# Side-chain swaps in a minibinder against a PIN domain nuclease

Target, a PIN domain nuclease from an alphaproteobacterial toxin-antitoxin system: MSNRVVLDASALLALIKNEPGAPLVAAALPDSMMSTVNYAEVLGKLSDDGWPHDVAANAVRSLGFEVVDFNIAQAEAAGRLRSVSRQAGLSLGDRACLALGLASGLAVLTADAAWVRIADQVGLAITDIRNR

Starting binder, 94 residues: MNLFAAVIYRFGYYVKKAKKAKTPEEKKEYAEAAGERLKVLAEILDYYREKGIKAGDDEKILKEALEEFEKVEGDDKELKKLAKKVKRKLKKLR

Co-folded model of the target and the binder:
């Protein structure tokens, strides 16, 4: 049985920074995937925290999750999500994550409770890692 | 769990897979995957030393994983060299 999930940037950062929900992300990590857009966000945050770029990139890639290119079909899906996601305050990067979830048919892990409120409208299973 | 601990966990995952491998080819593949994590751990340890960050409880976890790795590195000189490097860098962090 597959327990593959899509990770948004906040979920992976929760693991990296040892924030609430980190154990749930750690358990899902070997079988998960992340959009290249969200991967870039994670690297940017690690840079803000003072990590050298190459060390951060090598460490993040070594965790074993798949990084998936953001493509035209996903961009169109992200565009379609704007009205629903605007209610929840989601960025383009957040919509890229959701687009990957839709394209793959996989549930999404996030640390942002706002995503759960729109899960039915988006058509995805979304778990807030901070609320079990 | 933090990023260092997460890489240690993934290193240990591949060590366990190598120990349970059904064929010599699988064992070698998993041991090499573990070795790739050793390269990353060495980089993180350099960063920790540069910033004065201590490994804390993760030091023991990594030491234990390295002991198990010795059981699967075989006669691979490069894997042995990587493990030795990580052990040395971990000691310097104290």
């Amino acid at each position: 049985m597959s327990n593959r999930v899509v990770l948004d940037a906040s979920a992976l950062l929760a693991l990296i920074k040892n924030e609430p929900g980190a154990p749930l992300v750690a358990a899902a990590l070997p079988d998960s995937m992340m959009s290249t857009v969200n991967y870039a966000e994670v690297l940017g945050k690690l840079s803000d925290d003072g990590w050298p770029h190459d060390v951060a990139a090598n460490a993040v890639r070594s965790l074993g999750f798949e990084v998936v290119d953001f493509n035209i079909a996903q961009a169109e899906a992200a565009g379609r999500l704007r009205s629903v996601s605007r209610q929840a305050g989601l960025s383009l990067g957040d919509r890229a994550c959701l687009a990957l979830g839709l394209a793959s048919g996989l549930a999404v892990l996030t640390a942002d409770a706002a995503w759960v409120r729109i899960a039915d409208q988006v058509g995805l299973a979304i778990t807030d890692i901070r609320n079990r | 769990m933090n990023l260092f601990a997460a890489v240690i966990y993934r290193f240990g995952y591949y060590v366990k897979k190598a120990k349970k491998a059904k064929t010599p080819e699988e064992k070698k593949e998993y041991a090499e995957a573990a070795g790739e994590r050793l390269k990353v751990l060495a980089e993180i340890l350099d960063y920790y030393r540069e910033k004065g960050i201590k490994a804390g409880d993760d030091e023991k976890i990594l030491k234990e994983a390295l002991e198990e790795f010795e059981k699967v590195e075989g006669d691979d000189k490069e894997l042995k060299k990587l493990a030795k490097k990580v052990k040395r860098k971990l000691k310097k962090l104290r």

The target site was largely helical. It combined nonpolar residues, including Leu15, Ile16, Pro30, Trp51, Ala59 and Leu63, with polar ones such as Asn58 and Ser62. The binder met it with its N-terminus and first two helices. All structures and binding effects here are computed predictions, not experimental findings.

## Asn2Asp and Glu43Gln

The binder's Asn2, in the N-terminal loop, grazed target Leu15, Ile16 and Asn18. Its Glu43, in helix 2, lay against target Val55 and hydrogen-bonded to Asn58. With both swapped, predicted binding was essentially unchanged, and neither swap was kept. Asp2 stayed peripheral, while Gln43 lost Val55 but retained the hydrogen bond, which apparently needed no charge.

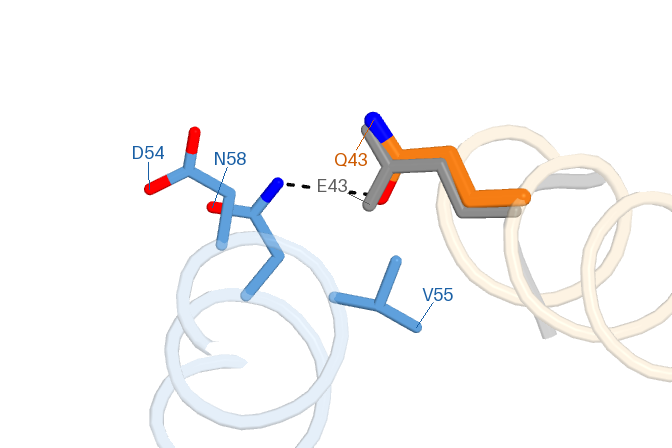
Glu43Gln near target Asp54, Val55 and Asn58, with the old side chain gray, the new one orange and target residues blue. Each close-up shows one of several predicted models, with close polar atoms joined by dashes; some don't hold up in repeat predictions, and the text doesn't count them.

## Leu3His

Leu3, in the binder's helix 1, nestled against target Ile16, Trp51 and Ala59 and shared a backbone hydrogen bond with Ile16. Predicted affinity fell sharply with histidine. The binder shifted, leaving His3 only brushing target Ile16 and Lys17. A polar ring probably suited this greasy pocket poorly.

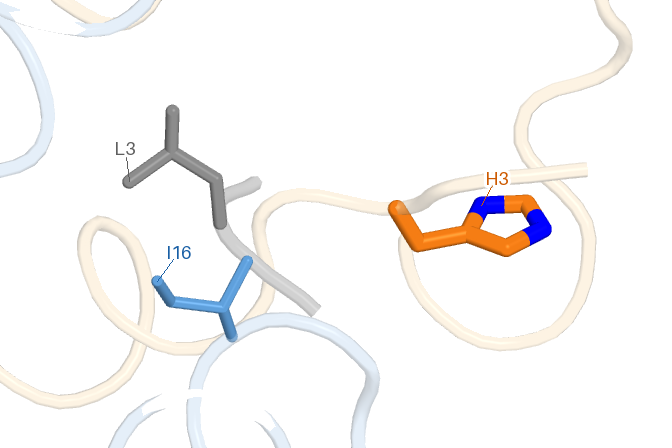
Leu3His beside target Ile16, with the old binder overlaid on the new pose.

## Asn2Asp and Tyr47Trp

This variant changed the peripheral Asn2 along with Tyr47, which rested in helix 2 against target Trp51 and Pro52. The pair was expected to hurt. Asp2 made only glancing contacts, and Trp47 additionally reached target Gly50. The contacts did not explain the decline.

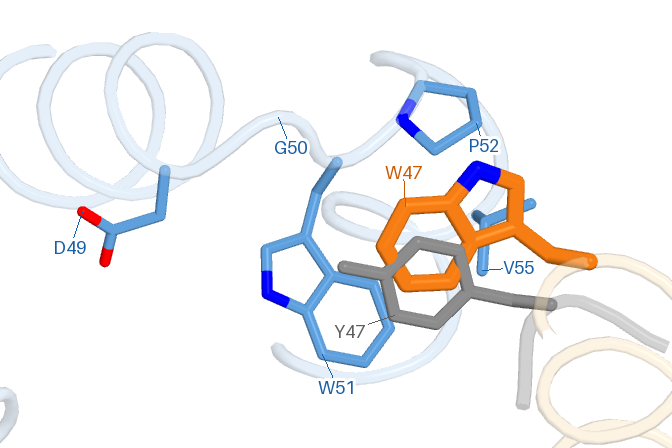
Tyr47Trp with target Asp49, Gly50, Trp51, Pro52 and Val55.

## Arg37Lys

The binder's Arg37, in helix 2, leaned on target Ser62 and hydrogen-bonded to its backbone. Predicted binding was reduced with lysine. Lys37 still touched Ser62, but that bond disappeared, as did a backbone bond between binder Met1 and target Asn18. Arginine's longer reach and multiple donors may have mattered more than charge.

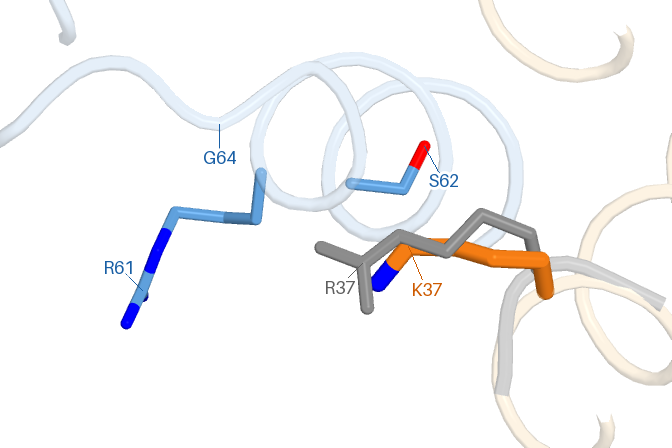
Arg37Lys with target Arg61, Ser62 and Gly64.

## Leu3Val and Arg10Ile

Both swaps lay in helix 1, where Leu3 sat among target Ile16, Trp51 and Ala59. Arg10 contacted target Pro30 and Leu63 and hydrogen-bonded to the Leu63 backbone. The modelled interface deteriorated greatly. Val3 lost Ile16, while Ile10 touched Leu29 and Leu63 without the hydrogen bond. Valine may have been too short, and both β-branched residues are less comfortable in helices, but their effects could not be separated.

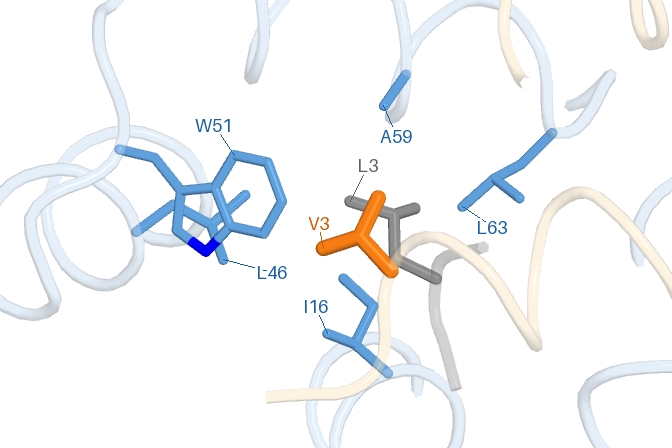
Leu3Val with target Ile16, Leu46, Trp51, Ala59 and Leu63.

## Tyr47Trp

Here the binder's Tyr47, against target Trp51 and Pro52, was swapped alone. Tryptophan was predicted to be harmful. It again added target Gly50, but binder Met1 lost its backbone bond to target Asn18. The larger ring evidently bought nothing in this setting, for reasons that remained unclear.

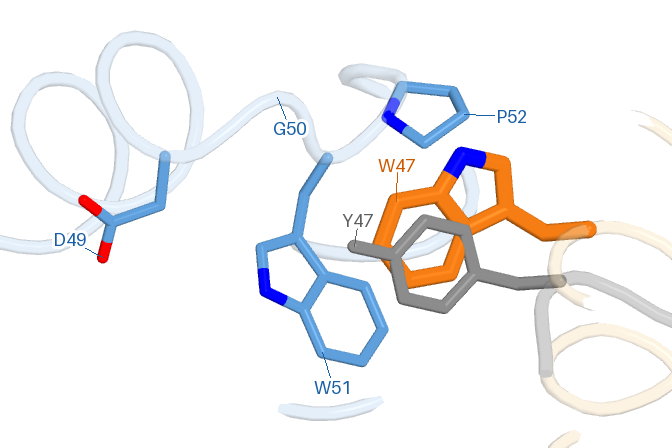
Tyr47Trp with target Asp49, Gly50, Trp51 and Pro52.

## Ile44Ala

Ile44, in the binder's helix 2, pressed against target Trp51. Trimming it to alanine made predicted affinity fall steeply. Ala44 scarcely reached target Trp51 and Val55. Although binder Tyr48 now met Trp51, it apparently could not replace the lost nonpolar bulk.

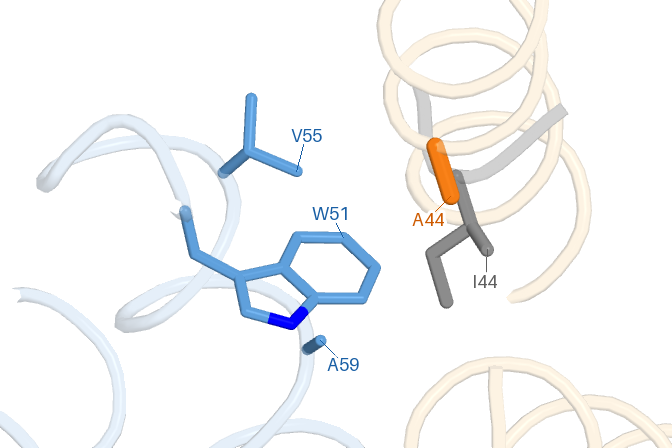
Ile44Ala with target Trp51, Val55 and Ala59.

## Val40Gln and Lys51His

In helix 2, the binder's Val40 sat against target Asn58 and Ala59, and its Lys51 skimmed target Gly50. Together the swaps were expected to hurt badly. No reliable binding arrangement emerged, so new contacts could not be read. Crowding a longer polar chain against Ala59 was a plausible but unisolated cause.

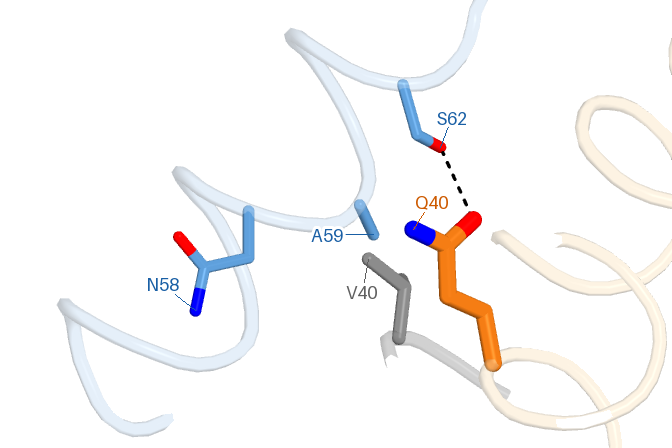
Val40Gln with target Asn58, Ala59 and Ser62.

## Arg37Lys and Tyr47Gln

The binder's Arg37 held the backbone of target Ser62, while its Tyr47 covered target Trp51 and Pro52. Predicted binding was severely reduced, and the binder could not be placed with confidence. Lysine had already been unfavorable alone, and removing the aromatic ring may have loosened a second point along helix 2.

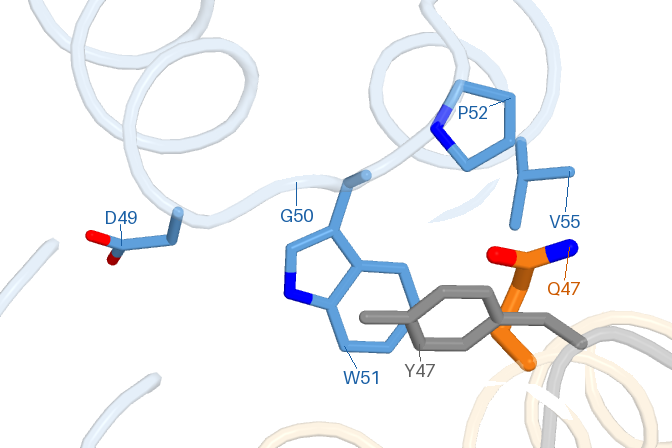
Tyr47Gln with target Asp49, Gly50, Trp51, Pro52 and Val55.

## Arg10Met

The binder's Arg10 lay across target Pro30 and Leu63, hydrogen-bonding to the latter's backbone. With methionine, predicted affinity rose, and this variant became the best design so far.

Met10 gave up the hydrogen bond and settled against target Leu29 and Leu63. Along helix 1, binder Ala6 gained target Leu15, Tyr9 gained Ala26, and Tyr13 gained Pro30. A flexible, uncharged chain probably suited the leucines and let the helix seat more closely. Ile10 had reached the same leucines, but it was branched and came paired with Leu3Val.

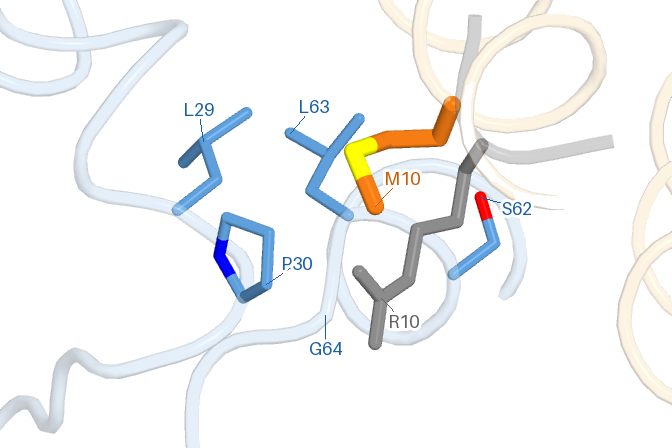
Arg10Met with target Leu29, Pro30, Ser62, Leu63 and Gly64.

## Ile44His

With Met10 carried forward, the binder's Ile44 still lay against target Trp51. Histidine there was predicted to be very harmful. His44 touched both Trp51 and Val55, while binder Val40 lost target Asn58. Given the alanine result, this position seemed to need nonpolar character as well as size.

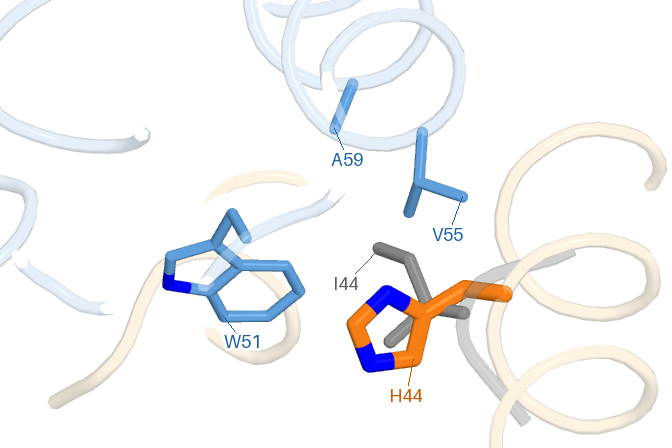
Ile44His with target Trp51, Val55 and Ala59.

## Asn2Asp

In the best design so far, binder Asn2 only brushed target Ile16. Aspartate was predicted to be harmless but offered no gain, and it was not kept. Asp2 grazed target Ile16, Lys17 and Asn18, probably too loosely for its charge to matter.

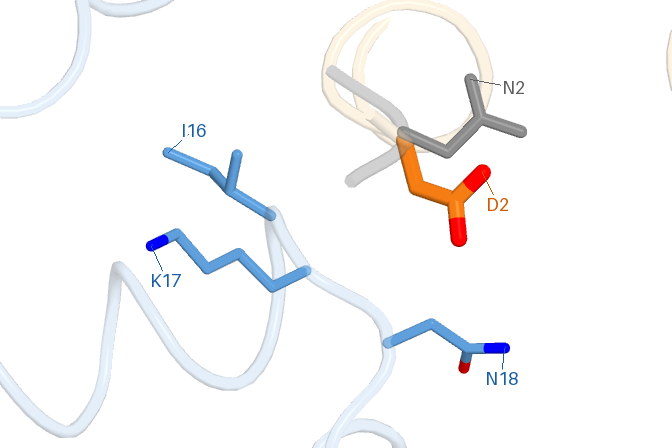
Asn2Asp with target Ile16, Lys17 and Asn18.

## Ala6Pro and Tyr47Trp

The binder's Ala6, early in helix 1, touched target Leu15. Its Tyr47 lay on target Trp51 and Pro52 and now hydrogen-bonded to the Gly50 backbone. The modelled interface improved, and both swaps joined Met10 in the best design so far.

Pro6 contacted target Leu15 and Leu63, while Trp47 traded the hydrogen bond for packing against Gly50. Binder Met1 gained target Leu13, Lys45 and Leu46. Proline can be tolerated near a helix's start and may have steered the N-terminus into this position, though this variant alone could not apportion credit.

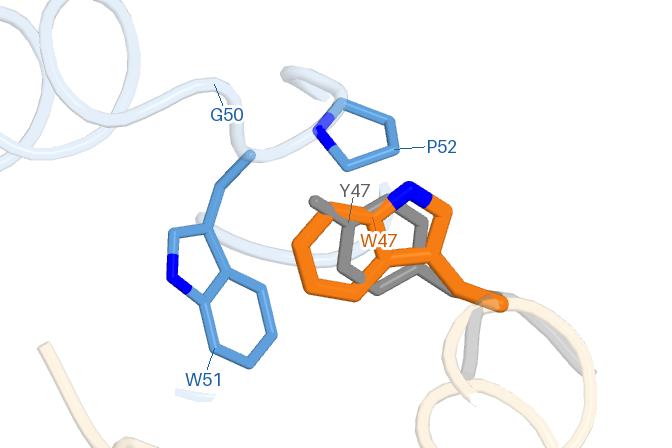
Tyr47Trp with target Gly50, Trp51 and Pro52.

## Leu3Tyr

Binder Leu3 was now surrounded by target Ile16, Leu46, Trp51, Ala56, Ala59 and Val60. Predicted affinity fell heavily with tyrosine. Tyr3 hydrogen-bonded to target Asp49 and Trp51 but lost Ala56, Ala59 and Val60, and binder Met1 lost target Leu13, Ile16 and Lys17. The ring probably fitted the pocket poorly and displaced the N-terminus, a cost the new bonds did not repay.

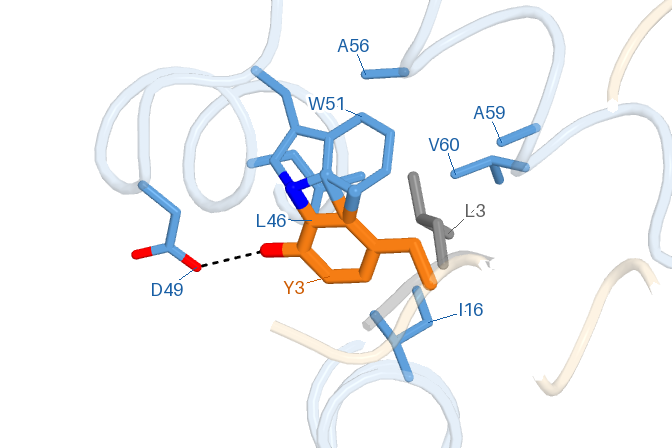
Leu3Tyr with target Ile16, Leu46, Asp49, Trp51, Ala56, Ala59 and Val60.

## Asn2Ile and Met10Pro

Binder Asn2 now shared a backbone hydrogen bond with target Ile16, and Met10 lay against target Leu29 and Leu63. This variant's predicted binding was greatly reduced. Ile2 moved to target Asp49 and Trp51, Pro10 kept only Leu63, and binder Met1 lost target Leu13, Ile16 and Lys17. A rearranged N-terminus or a proline deeper within the helix could each have been responsible.

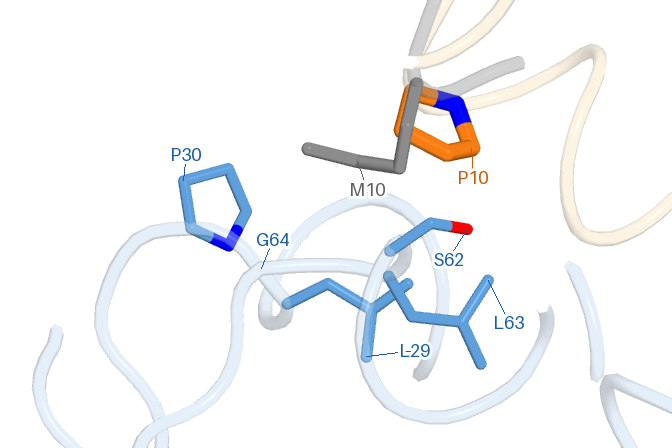
Met10Pro with target Leu29, Pro30, Ser62, Leu63 and Gly64.

## Trp47Tyr

The binder's Trp47 covered target Gly50, Trp51 and Pro52. Restoring tyrosine left predicted binding about the same, so Trp47 stayed. Tyr47 regained the Gly50 backbone bond and kept the other two contacts, while binder Leu3 lost target Val60. Since either ring served, the earlier paired gain most likely came from Pro6.

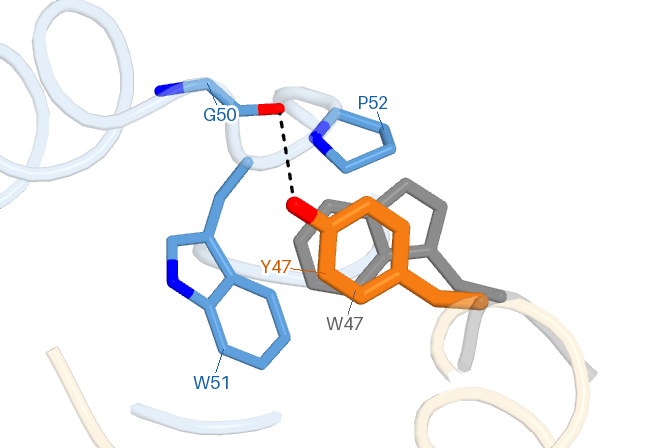
Trp47Tyr with target Gly50, Trp51 and Pro52.

## Met1Lys and Pro6Asp

Binder Met1 contacted target Leu13, Ile16, Lys17, Lys45, Leu46 and Asp49, with backbone hydrogen bonds to Asp49 and Trp51. Pro6 rested on target Leu15 and Leu63. The modelled interface deteriorated drastically. Lys1 merely skimmed target Ile16, Lys17 and Asn18, and Asp6 kept only Leu15. Binder Leu3 also lost target Leu46, Ala56 and Val60. Either new charge may have been unwelcome on this largely nonpolar surface.

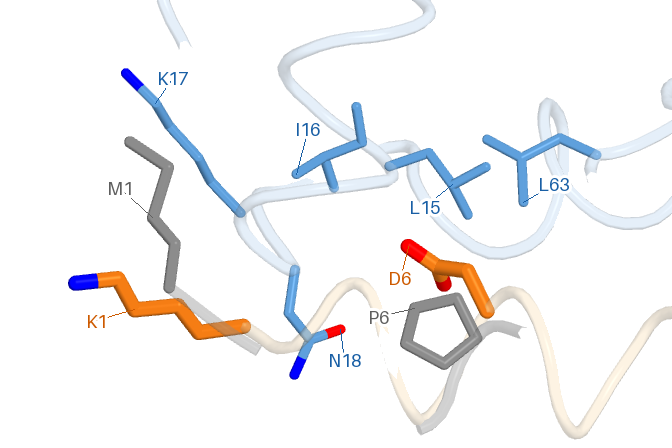
Met1Lys and Pro6Asp with target Leu15, Ile16, Lys17, Asn18 and Leu63, the old binder overlaid on the new pose.

## What this target wants from a binder

The best design overall carried Ala6Pro, Arg10Met and Tyr47Trp. Its interface was confidently modelled, and its predicted binding was far better than at the start.

Final binder: MNLFAPVIYMFGYYVKKAKKAKTPEEKKEYAEAAGERLKVLAEILDWYREKGIKAGDDEKILKEALEEFEKVEGDDKELKKLAKKVKRKLKKLR

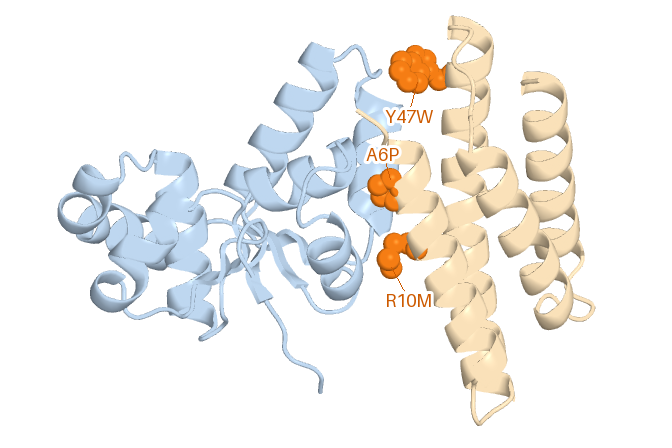
The whole final complex, with the target pale blue, the binder pale orange and side chains that differ from the start as orange spheres.

The predictions favored well-fitted nonpolar side chains at the center of the site. These were leucine at binder position 3, in the pocket between target Ile16, Trp51 and Ala59, and isoleucine at 44, against Trp51. They also favored methionine at 10 against target Leu29 and Leu63, and proline at 6 against Leu15 and Leu63. Met1 and Val40 made close contacts worth preserving, though each was changed only as part of a pair.

Toward the edges, the predictions favored arginine at binder position 37, bonded to the backbone of target Ser62, and an aromatic ring at 47 over Trp51 and Pro52. Tyrosine did at least as well there as tryptophan. Aspartate at 2 and glutamine at 43 appeared tolerable where tried.

The predictions disfavored polar rings at binder positions 3 and 44 and loss of bulk at 44. On the weaker evidence of paired swaps, they also disfavored charges at 1 and 6, valine at 3, proline at 10 and glutamine at 40 or 47. Extra hydrogen bonds did not make up for disturbed nonpolar packing.